# A nanobody against a Pseudomonas jinjuensis transcriptional regulator

## The starting interface

The target was the C-terminal region of a transcriptional regulatory protein from Pseudomonas jinjuensis, and the binder was a 113-residue nanobody. All structures and binding effects described here were computed, not measured.

Target sequence: MTINLSQLCLHREPQRLQLSYDEAELLRAMNEARQHTLSRSEIAEILGRNELYYDARALEKCVSRLRLKIAHTFGCKLIVSVRGHGYRLSQSLSH

Starting nanobody: DVQLQASGGGSVQAGGSLRLSCVASQNIESFFGMGWYRQVPGSQRERVALIVDGDIDYAGSVEGRFTISRDNAKNSIYLQMNNLKPEDSAVYYCRALSGGSYWGQGTQVTVSS

Backbone model:
């Protein structure tokens, strides 16, 4: 599965998913993180970078919506919950 | 190998209701997602309702009229379709997600004016 940061999209031929800026940044950051894992606080920092305050409920809703879009488009579980910690990718993303 | 059997389709007048059922050949708790799709001739299958890890997403055109539900004991999902419209006429397919995507045989829904 390939991420294109210039076009803000996720690919697995023939399927393609258009991403928001925040969704693309989240996937990029998880892909570059140790063990493809980010804590909830690390995710909140990414999503709230341009805002004074980011609600924890807004974080969970954003991740949930992204997981649904990926499952619909690709039929896979790319973002996996890490209980009591955060989220990880189930596979690496190519550029 | 996952087998899915959809049923409950039929003909109904506009404003009517139908309930679709989909029974899986294996324990549906092992699937990370399940849902309903529909297709009219000449078009791609479109999402109607999808459950992924307990989160539910509906197509905007059916929200408020259709309800997806699970019954783990009966190894089944359902689609309750209320206030049916002619544009809801399609073949309805159930989908299961478990490392890949699996599709049931379709069930025809026909809504007459």
């Amino acid at each position: 599965m390939t991420i294109n940061l210039s076009q803000l999209c996720l690919h697995r031929e023939p399927q393609r998913l258009q991403l928001s800026y925040d969704e693309a940044e989240l996937l990029r950051a998880m892909n570059e993180a140790r063990q493809h894992t980010l804590s909830r606080s690390e995710i909140a920092e990414i999503l709230g970078r341009n805002e004074l305050y980011y609600d924890a409920r807004a974080l969970e809703k954003c991740v949930s919506r992204l997981r649904l879009k990926i499952a619909h488009t690709f039929g896979c579980k790319l973002i996996v919950s890490v209980r009591g910690h955060g989220y990880r990718l189930s596979q690496s993303l190519s550029h | 190998d996952v087998q899915l059997q959809a049923s409950g389709g039929g003909s109904v007048q506009a404003g009517g209701s139908l309930r679709l059922s989909c029974v899986a050949s294996q324990n549906i708790e092992s699937f990370f997602g399940m849902g309903w799709y529909r297709q009219v001739p000449g078009s791609q299958r479109e999402r109607v309702a999808l459950i992924v890890d307990g989160d539910i997403d509906y197509a905007g055109s059916v929200e408020g009229r259709f309800t997806i539900s699970r019954d783990n004991a009966k190894n089944s999902i359902y689609l309750q379709m209320n206030n049916l419209k002619p544009e809801d006429s399609a073949v309805y397919y159930c989908r299961a997600l478990s490392g890949g995507s699996y599709w049931g045989q379709g069930t025809q829904v026909t809504v007459s004016s």

Residues are numbered sequentially along each chain, without an antibody numbering scheme. The nanobody sat against a target helix bearing Ser64, Arg67, Leu68, Ala71 and His72, and the following loop of Gly75, Cys76 and Lys77.

In CDR2, Asp53 formed salt bridges with Arg67 and Lys77, and Asp55 hydrogen-bonded to Ser64. Val52 covered Leu68 and Ala71, with Asp55 and Asp57 also against Leu68. The target's His72 met Leu50 and made hydrogen bonds with framework Tyr37 and, through its backbone, CDR3's Arg95. At the loop end, CDR1's Phe32 rested on Cys76 and Lys77, and CDR3's Leu97 on Ala71 and Gly75.

Each candidate carried one or two swaps in the nanobody and was compared with the template, the best design up to that point.

## CDR3 at the helix end

Swapping Leu97 to Ile gave a predicted loss. Leucine had lain against the target's Ala71 and Gly75, whereas the variant could not be placed reliably. Isoleucine branches closer to the backbone, which may have fitted poorly in this setting.

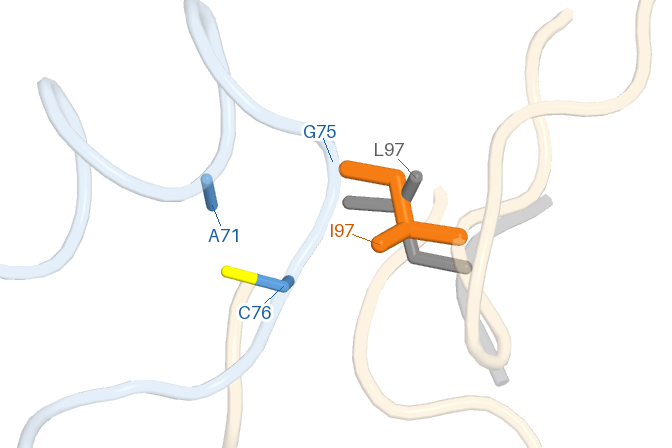
Leu97 to Ile beside Ala71, Gly75 and Cys76, with the old side chain gray, the new one orange and target residues blue. These views use one predicted model apiece and draw its polar contacts as dashes; the description keeps to bonds found in a majority of the models.

## CDR2 along the helix

Asp57 to Asn led to a predicted loss. Both side chains touched the target's Leu68, so the contacts did not explain why the neutral amide fared worse.

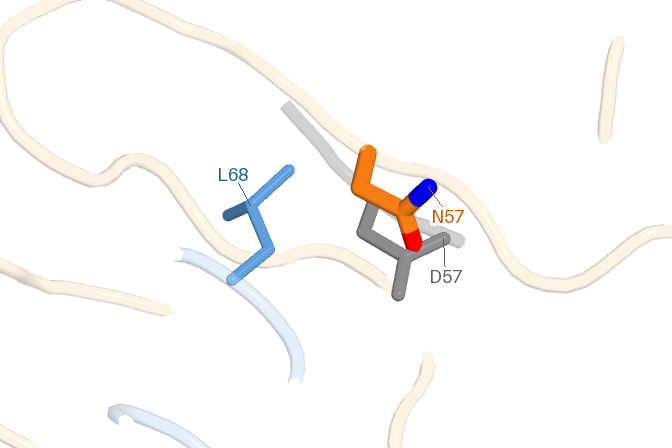
Asp57 to Asn beside the target's Leu68.

With Asp53 to His, the predicted loss was large. No dependable pose emerged, probably because a mostly neutral ring could not replace the carboxylate's salt bridges to the target's Arg67 and Lys77.

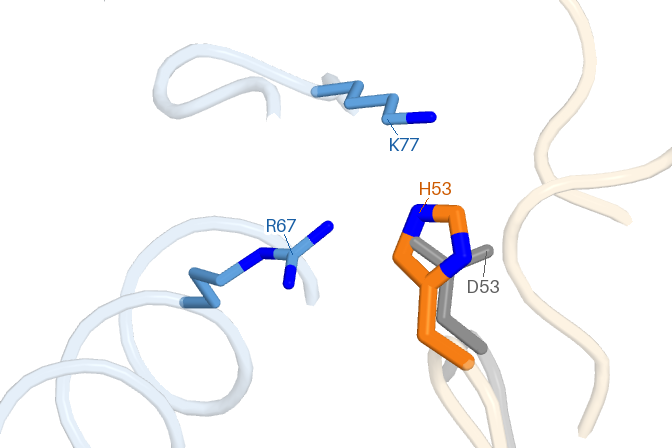
Asp53 to His near the target's Arg67 and Lys77.

Leu50 to Pro also brought a large predicted loss. Leucine had leaned on the target's His72, and the variant's placement was uncertain. Proline lacks a backbone NH and may have distorted the strand leading into CDR2.

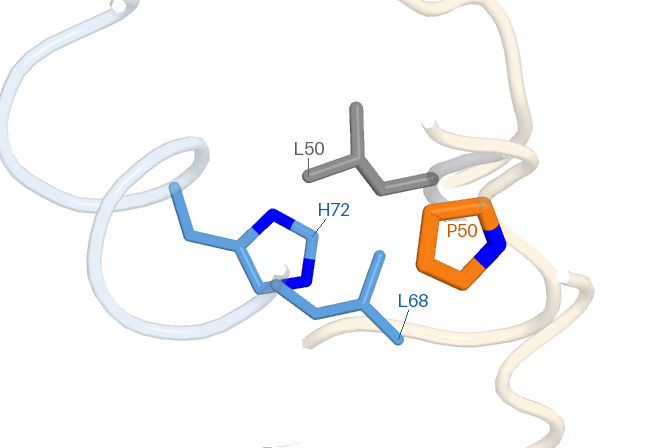
Leu50 to Pro near the target's Leu68 and His72.

A large predicted loss followed Val52 to Gly. Valine had covered the target's Leu68 and Ala71, and without it the model found no convincing pose. Glycine probably left this nonpolar patch bare and loosened the loop.

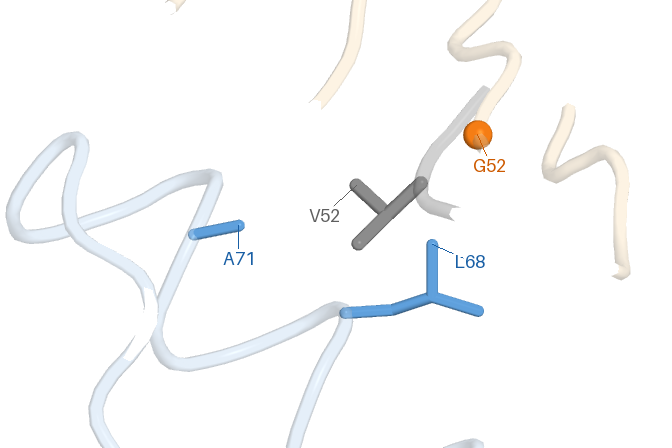
Val52 to Gly, laid onto the template's pose, with the target's Leu68 and Ala71.

Pairing Leu50 to Met with Asp53 to Ile produced a large predicted loss. With no reliable pose, neither the packing on the target's His72 nor the salt bridges could be confirmed. Removing the charge was a plausible cause, but the swaps were not tested separately.

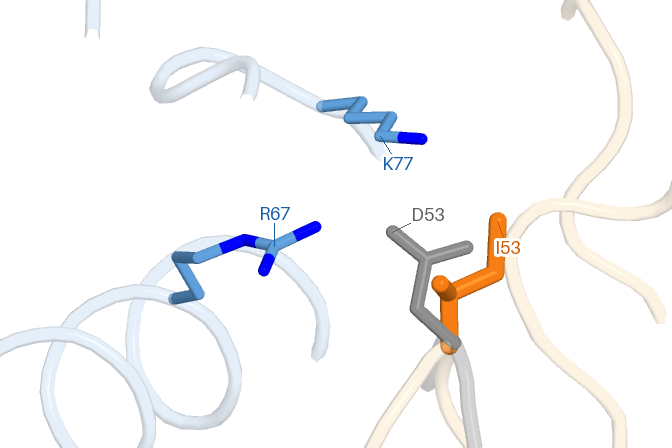
Asp53 to Ile, laid onto the template's pose, with the target's Arg67 and Lys77.

Asp57 to His yielded a predicted gain. Histidine kept the contact with the target's Leu68, perhaps offering it a broader surface than aspartate or asparagine. Nearby, framework Arg47 reached Leu68 and Asp53 settled against Arg67, while Leu50 left His72. This candidate became the template.

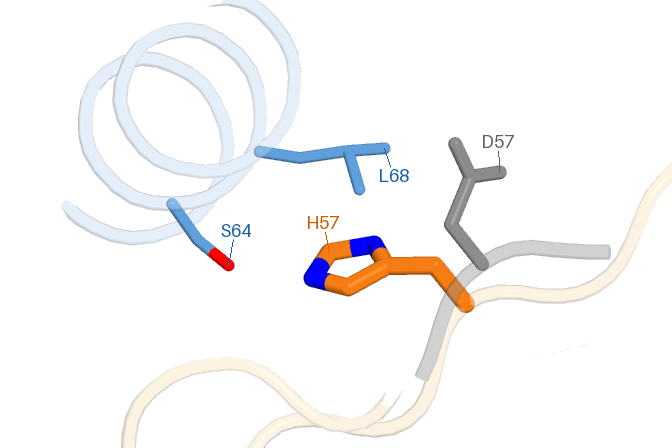
Asp57 to His beside the target's Ser64 and Leu68.

Asp53 to Leu came out as a large predicted loss. Aspartate had both nestled against the target's Arg67 and paired with the charges of Arg67 and Lys77. The variant had no trustworthy pose, suggesting that nonpolar bulk could not substitute for charge.

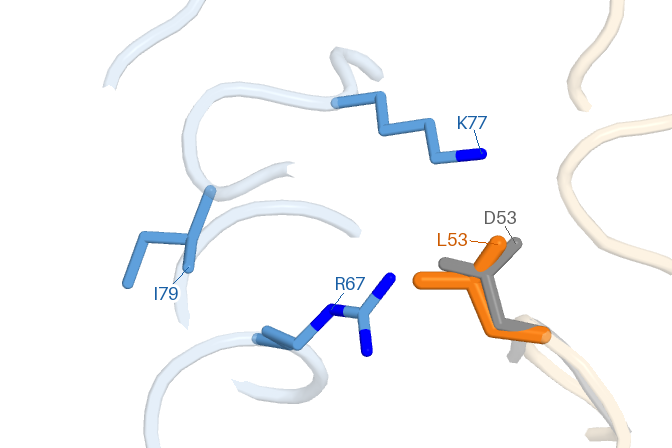
Asp53 to Leu, laid onto the template's pose, with the target's Arg67, Lys77 and Ile79.

## CDR3 and the Gly75 loop

Leu97 to Gln resulted in a large predicted loss, and the pose became uncertain. The target's Ala71 and Gly75 offer no side-chain hydrogen-bond partners, so a polar amide was probably a poor replacement for leucine's hydrocarbon.

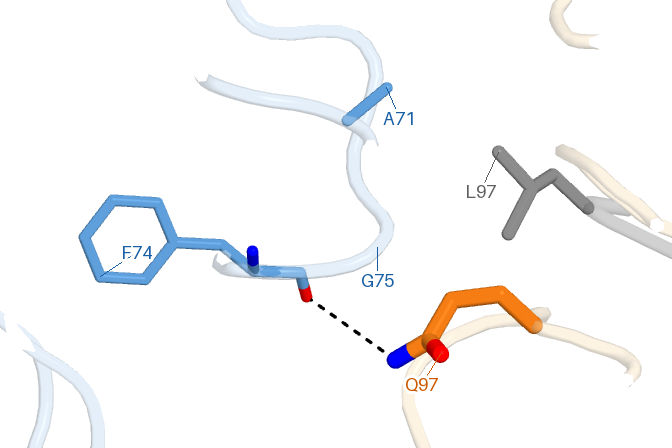
Leu97 to Gln near the target's Ala71, Phe74 and Gly75.

For Ser101 to Asp, the result was a predicted gain. Serine had made no consistent contact, and aspartate only grazed the target's Gly75. So light a touch hardly explained the gain, though an effect on CDR3's shape was possible. Asp101 joined His57 in the template.

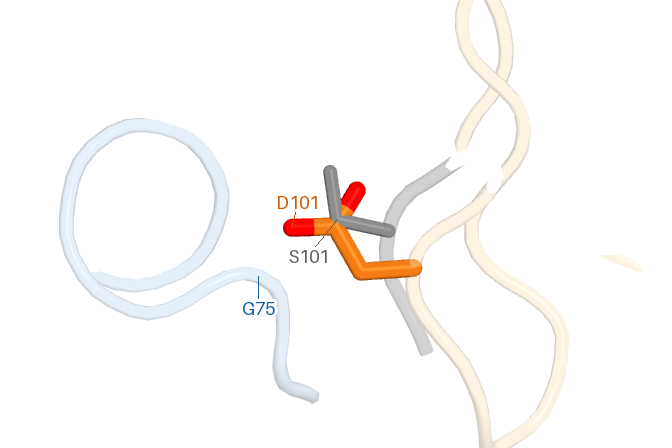
Ser101 to Asp near the target's Gly75.

Leu97 to Tyr caused a large predicted loss. Leucine's fit against the target's Ala71 and Gly75 gave way to an unsettled pose, perhaps because the ring was too bulky for this close approach.

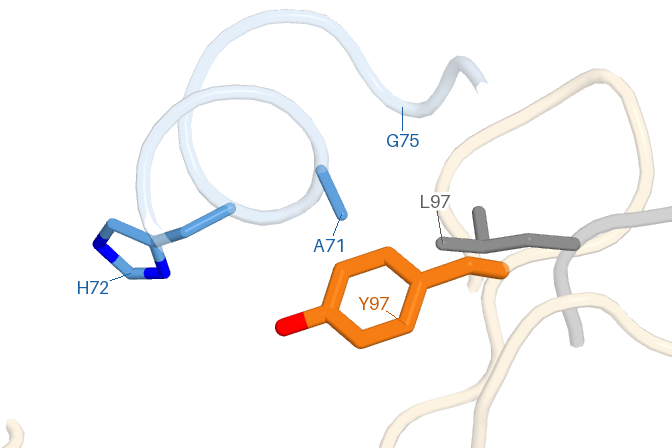
Leu97 to Tyr near the target's Ala71, His72 and Gly75.

## Both ends of the site

Together, Asp55 to Thr and Leu97 to Ile delivered a predicted gain. Threonine traded a hydrogen bond to the target's Ser64 for a faint touch, while isoleucine kept Ala71 and Gly75 and added Cys76. Phe32 gained contact with Arg67 and Asp101 settled onto Gly75, but Asp53 lost its bridge to Lys77.

Ile97 alone had been a predicted loss in the starting design, so its effect may have depended on Thr55, His57 or Asp101. Neither swap could be credited alone, and both entered the template.

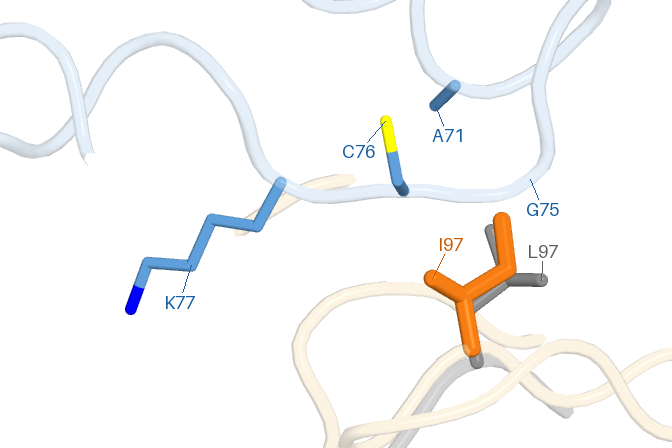
Leu97 to Ile with the target's Ala71, Gly75, Cys76 and Lys77.

Combining Glu29 to Phe with His57 to Asp left predicted binding essentially unchanged. Position 29 in CDR1 made no lasting contact either way, and position 57 still touched the target's Leu68. Arg47 shifted from Leu68 to His72, Leu50 returned to His72, and Val52 lost a contact with Arg67. Histidine may have mattered less by now, or the swaps may have offset each other. The template was kept.

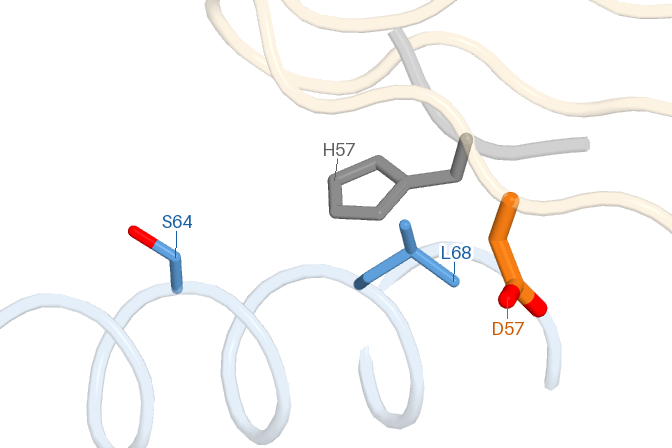
His57 to Asp beside the target's Ser64 and Leu68.

## CDR3 around His72 and Gly75

Asp101 to Tyr registered a large predicted loss. Aspartate had rested on the target's Gly75, but the variant could not be positioned with confidence. Crowding by the ring or removal of the charge could have been responsible.

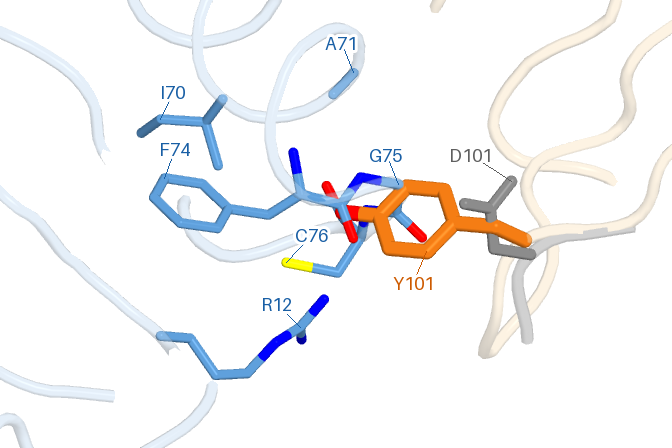
Asp101 to Tyr, laid onto the template's pose, with target residues including Ala71, Phe74, Gly75 and Cys76.

The swap of Arg95 to Glu meant a large predicted loss, with no credible pose. Arginine had donated a hydrogen bond to the backbone of the target's His72. Exposed carbonyls at a helix's C-terminal end suit a positive donor and would probably repel glutamate.

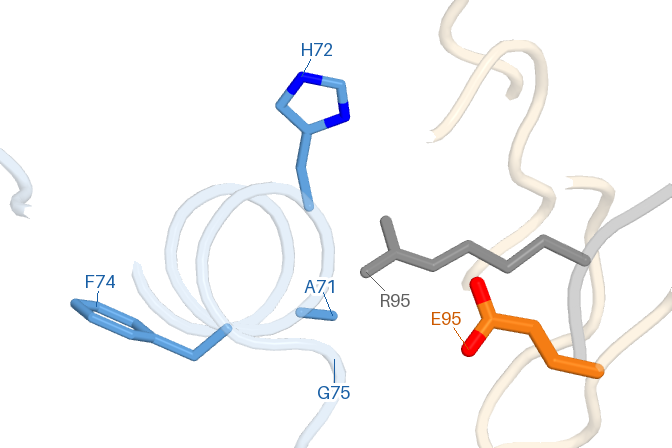
Arg95 to Glu near the target's Ala71, His72, Phe74 and Gly75.

## Around Arg67 and the adjoining loop

Asp53 to Phe showed a large predicted loss. Aspartate had retained its packing and salt bridge with the target's Arg67, while the variant had no secure placement. Aromatic rings can stack on arginine, but this position appeared to need the negative charge.

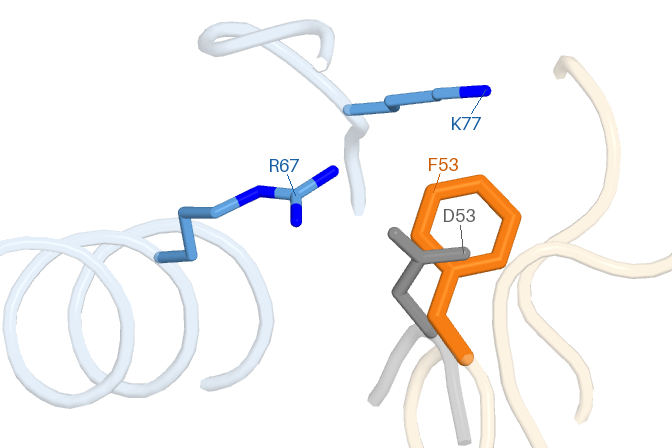
Asp53 to Phe, laid onto the template's pose, with the target's Arg67 and Lys77.

Enlarging Val52 to Leu ended in a predicted loss. Leucine touched the same target residues, Arg67, Leu68 and Ala71, and Arg95 even added a hydrogen bond to Ala71's backbone. The contacts did not account for the loss. Taken with the glycine result, it suggested that valine was about the size the space allowed.

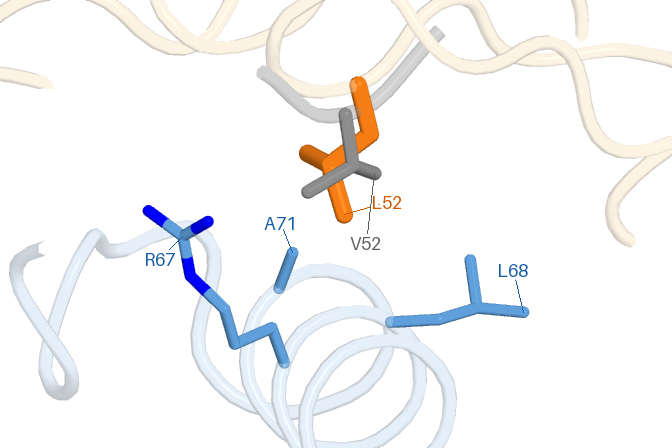
Val52 to Leu against the target's Arg67, Leu68 and Ala71.

Phe32 to Tyr together with Arg95 to Lys gave a large predicted loss and an unreliable pose. Phenylalanine had lain across the target's Arg67, Cys76 and Lys77, where an added hydroxyl might not fit. Lysine kept the positive charge but may have missed arginine's bond to the His72 backbone. Either swap could have been responsible.

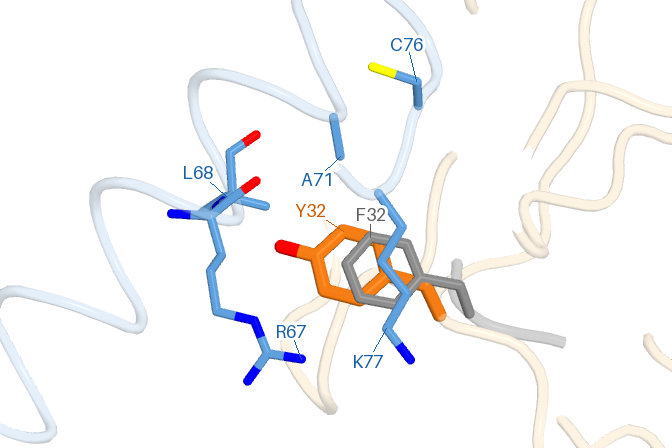
Phe32 to Tyr with the target's Arg67, Leu68, Ala71, Cys76 and Lys77.

Trimming Asp101 to Gly led to a large predicted loss. Packing against the target's Gly75 dwindled to a marginal touch. Since serine, tyrosine and glycine all fared worse than aspartate, its compact, charged side chain may have helped hold CDR3 in place.

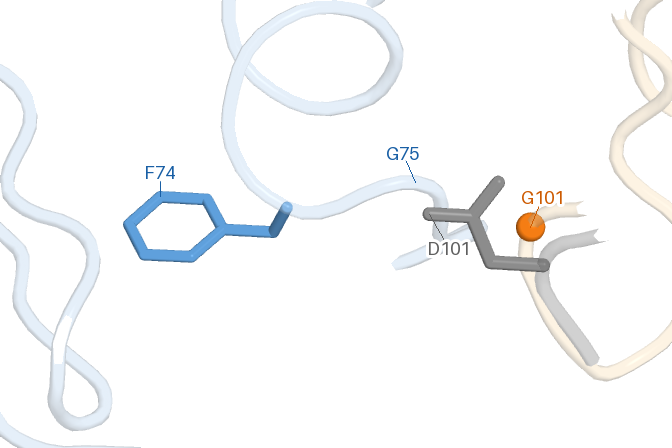
Asp101 to Gly near the target's Phe74 and Gly75.

## The resulting complex

The best design carried Asp55 to Thr, Asp57 to His, Leu97 to Ile and Ser101 to Asp. It showed a large predicted gain over the start, with a confidently modelled interface.

Final nanobody: DVQLQASGGGSVQAGGSLRLSCVASQNIESFFGMGWYRQVPGSQRERVALIVDGTIHYAGSVEGRFTISRDNAKNSIYLQMNNLKPEDSAVYYCRAISGGDYWGQGTQVTVSS

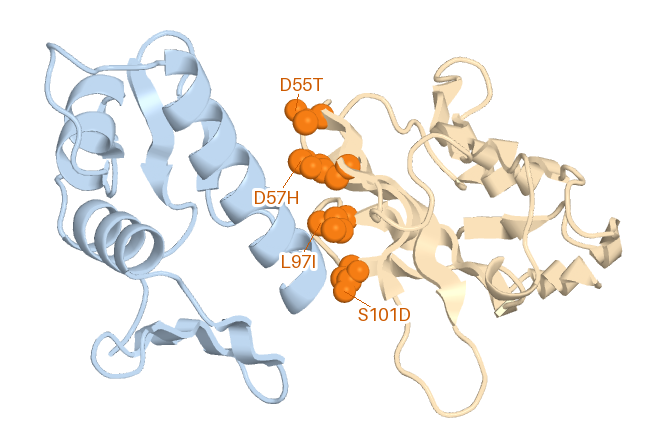
The final complex, with the target pale blue, the nanobody pale orange and side chains that differ from the start shown as orange spheres.

## What this target wants

Along the helix, the predictions favored Asp53 opposite the target's Arg67, and a compact hydrophobic Val52 over Arg67, Leu68 and Ala71. His57 suited Leu68, though its advantage was less certain in the later template. The bridge to Lys77 and the hydrogen bond to Ser64 both appeared dispensable.

At the helix end and loop, they favored Arg95 as a donor to the His72 backbone, a branched aliphatic residue at 97 over Ala71 and Gly75, and Asp101 beside Gly75. Ile97 was favored only alongside the other retained swaps. Phe32, Tyr37 and Arg47 completed the modelled interface, but none was tested alone.

The predictions argued against uncharged residues at 53, glycine or leucine at 52, proline at 50 and asparagine at 57. In CDR3, they disfavored a negative charge at 95, polar or aromatic side chains at 97, and tyrosine or glycine at 101.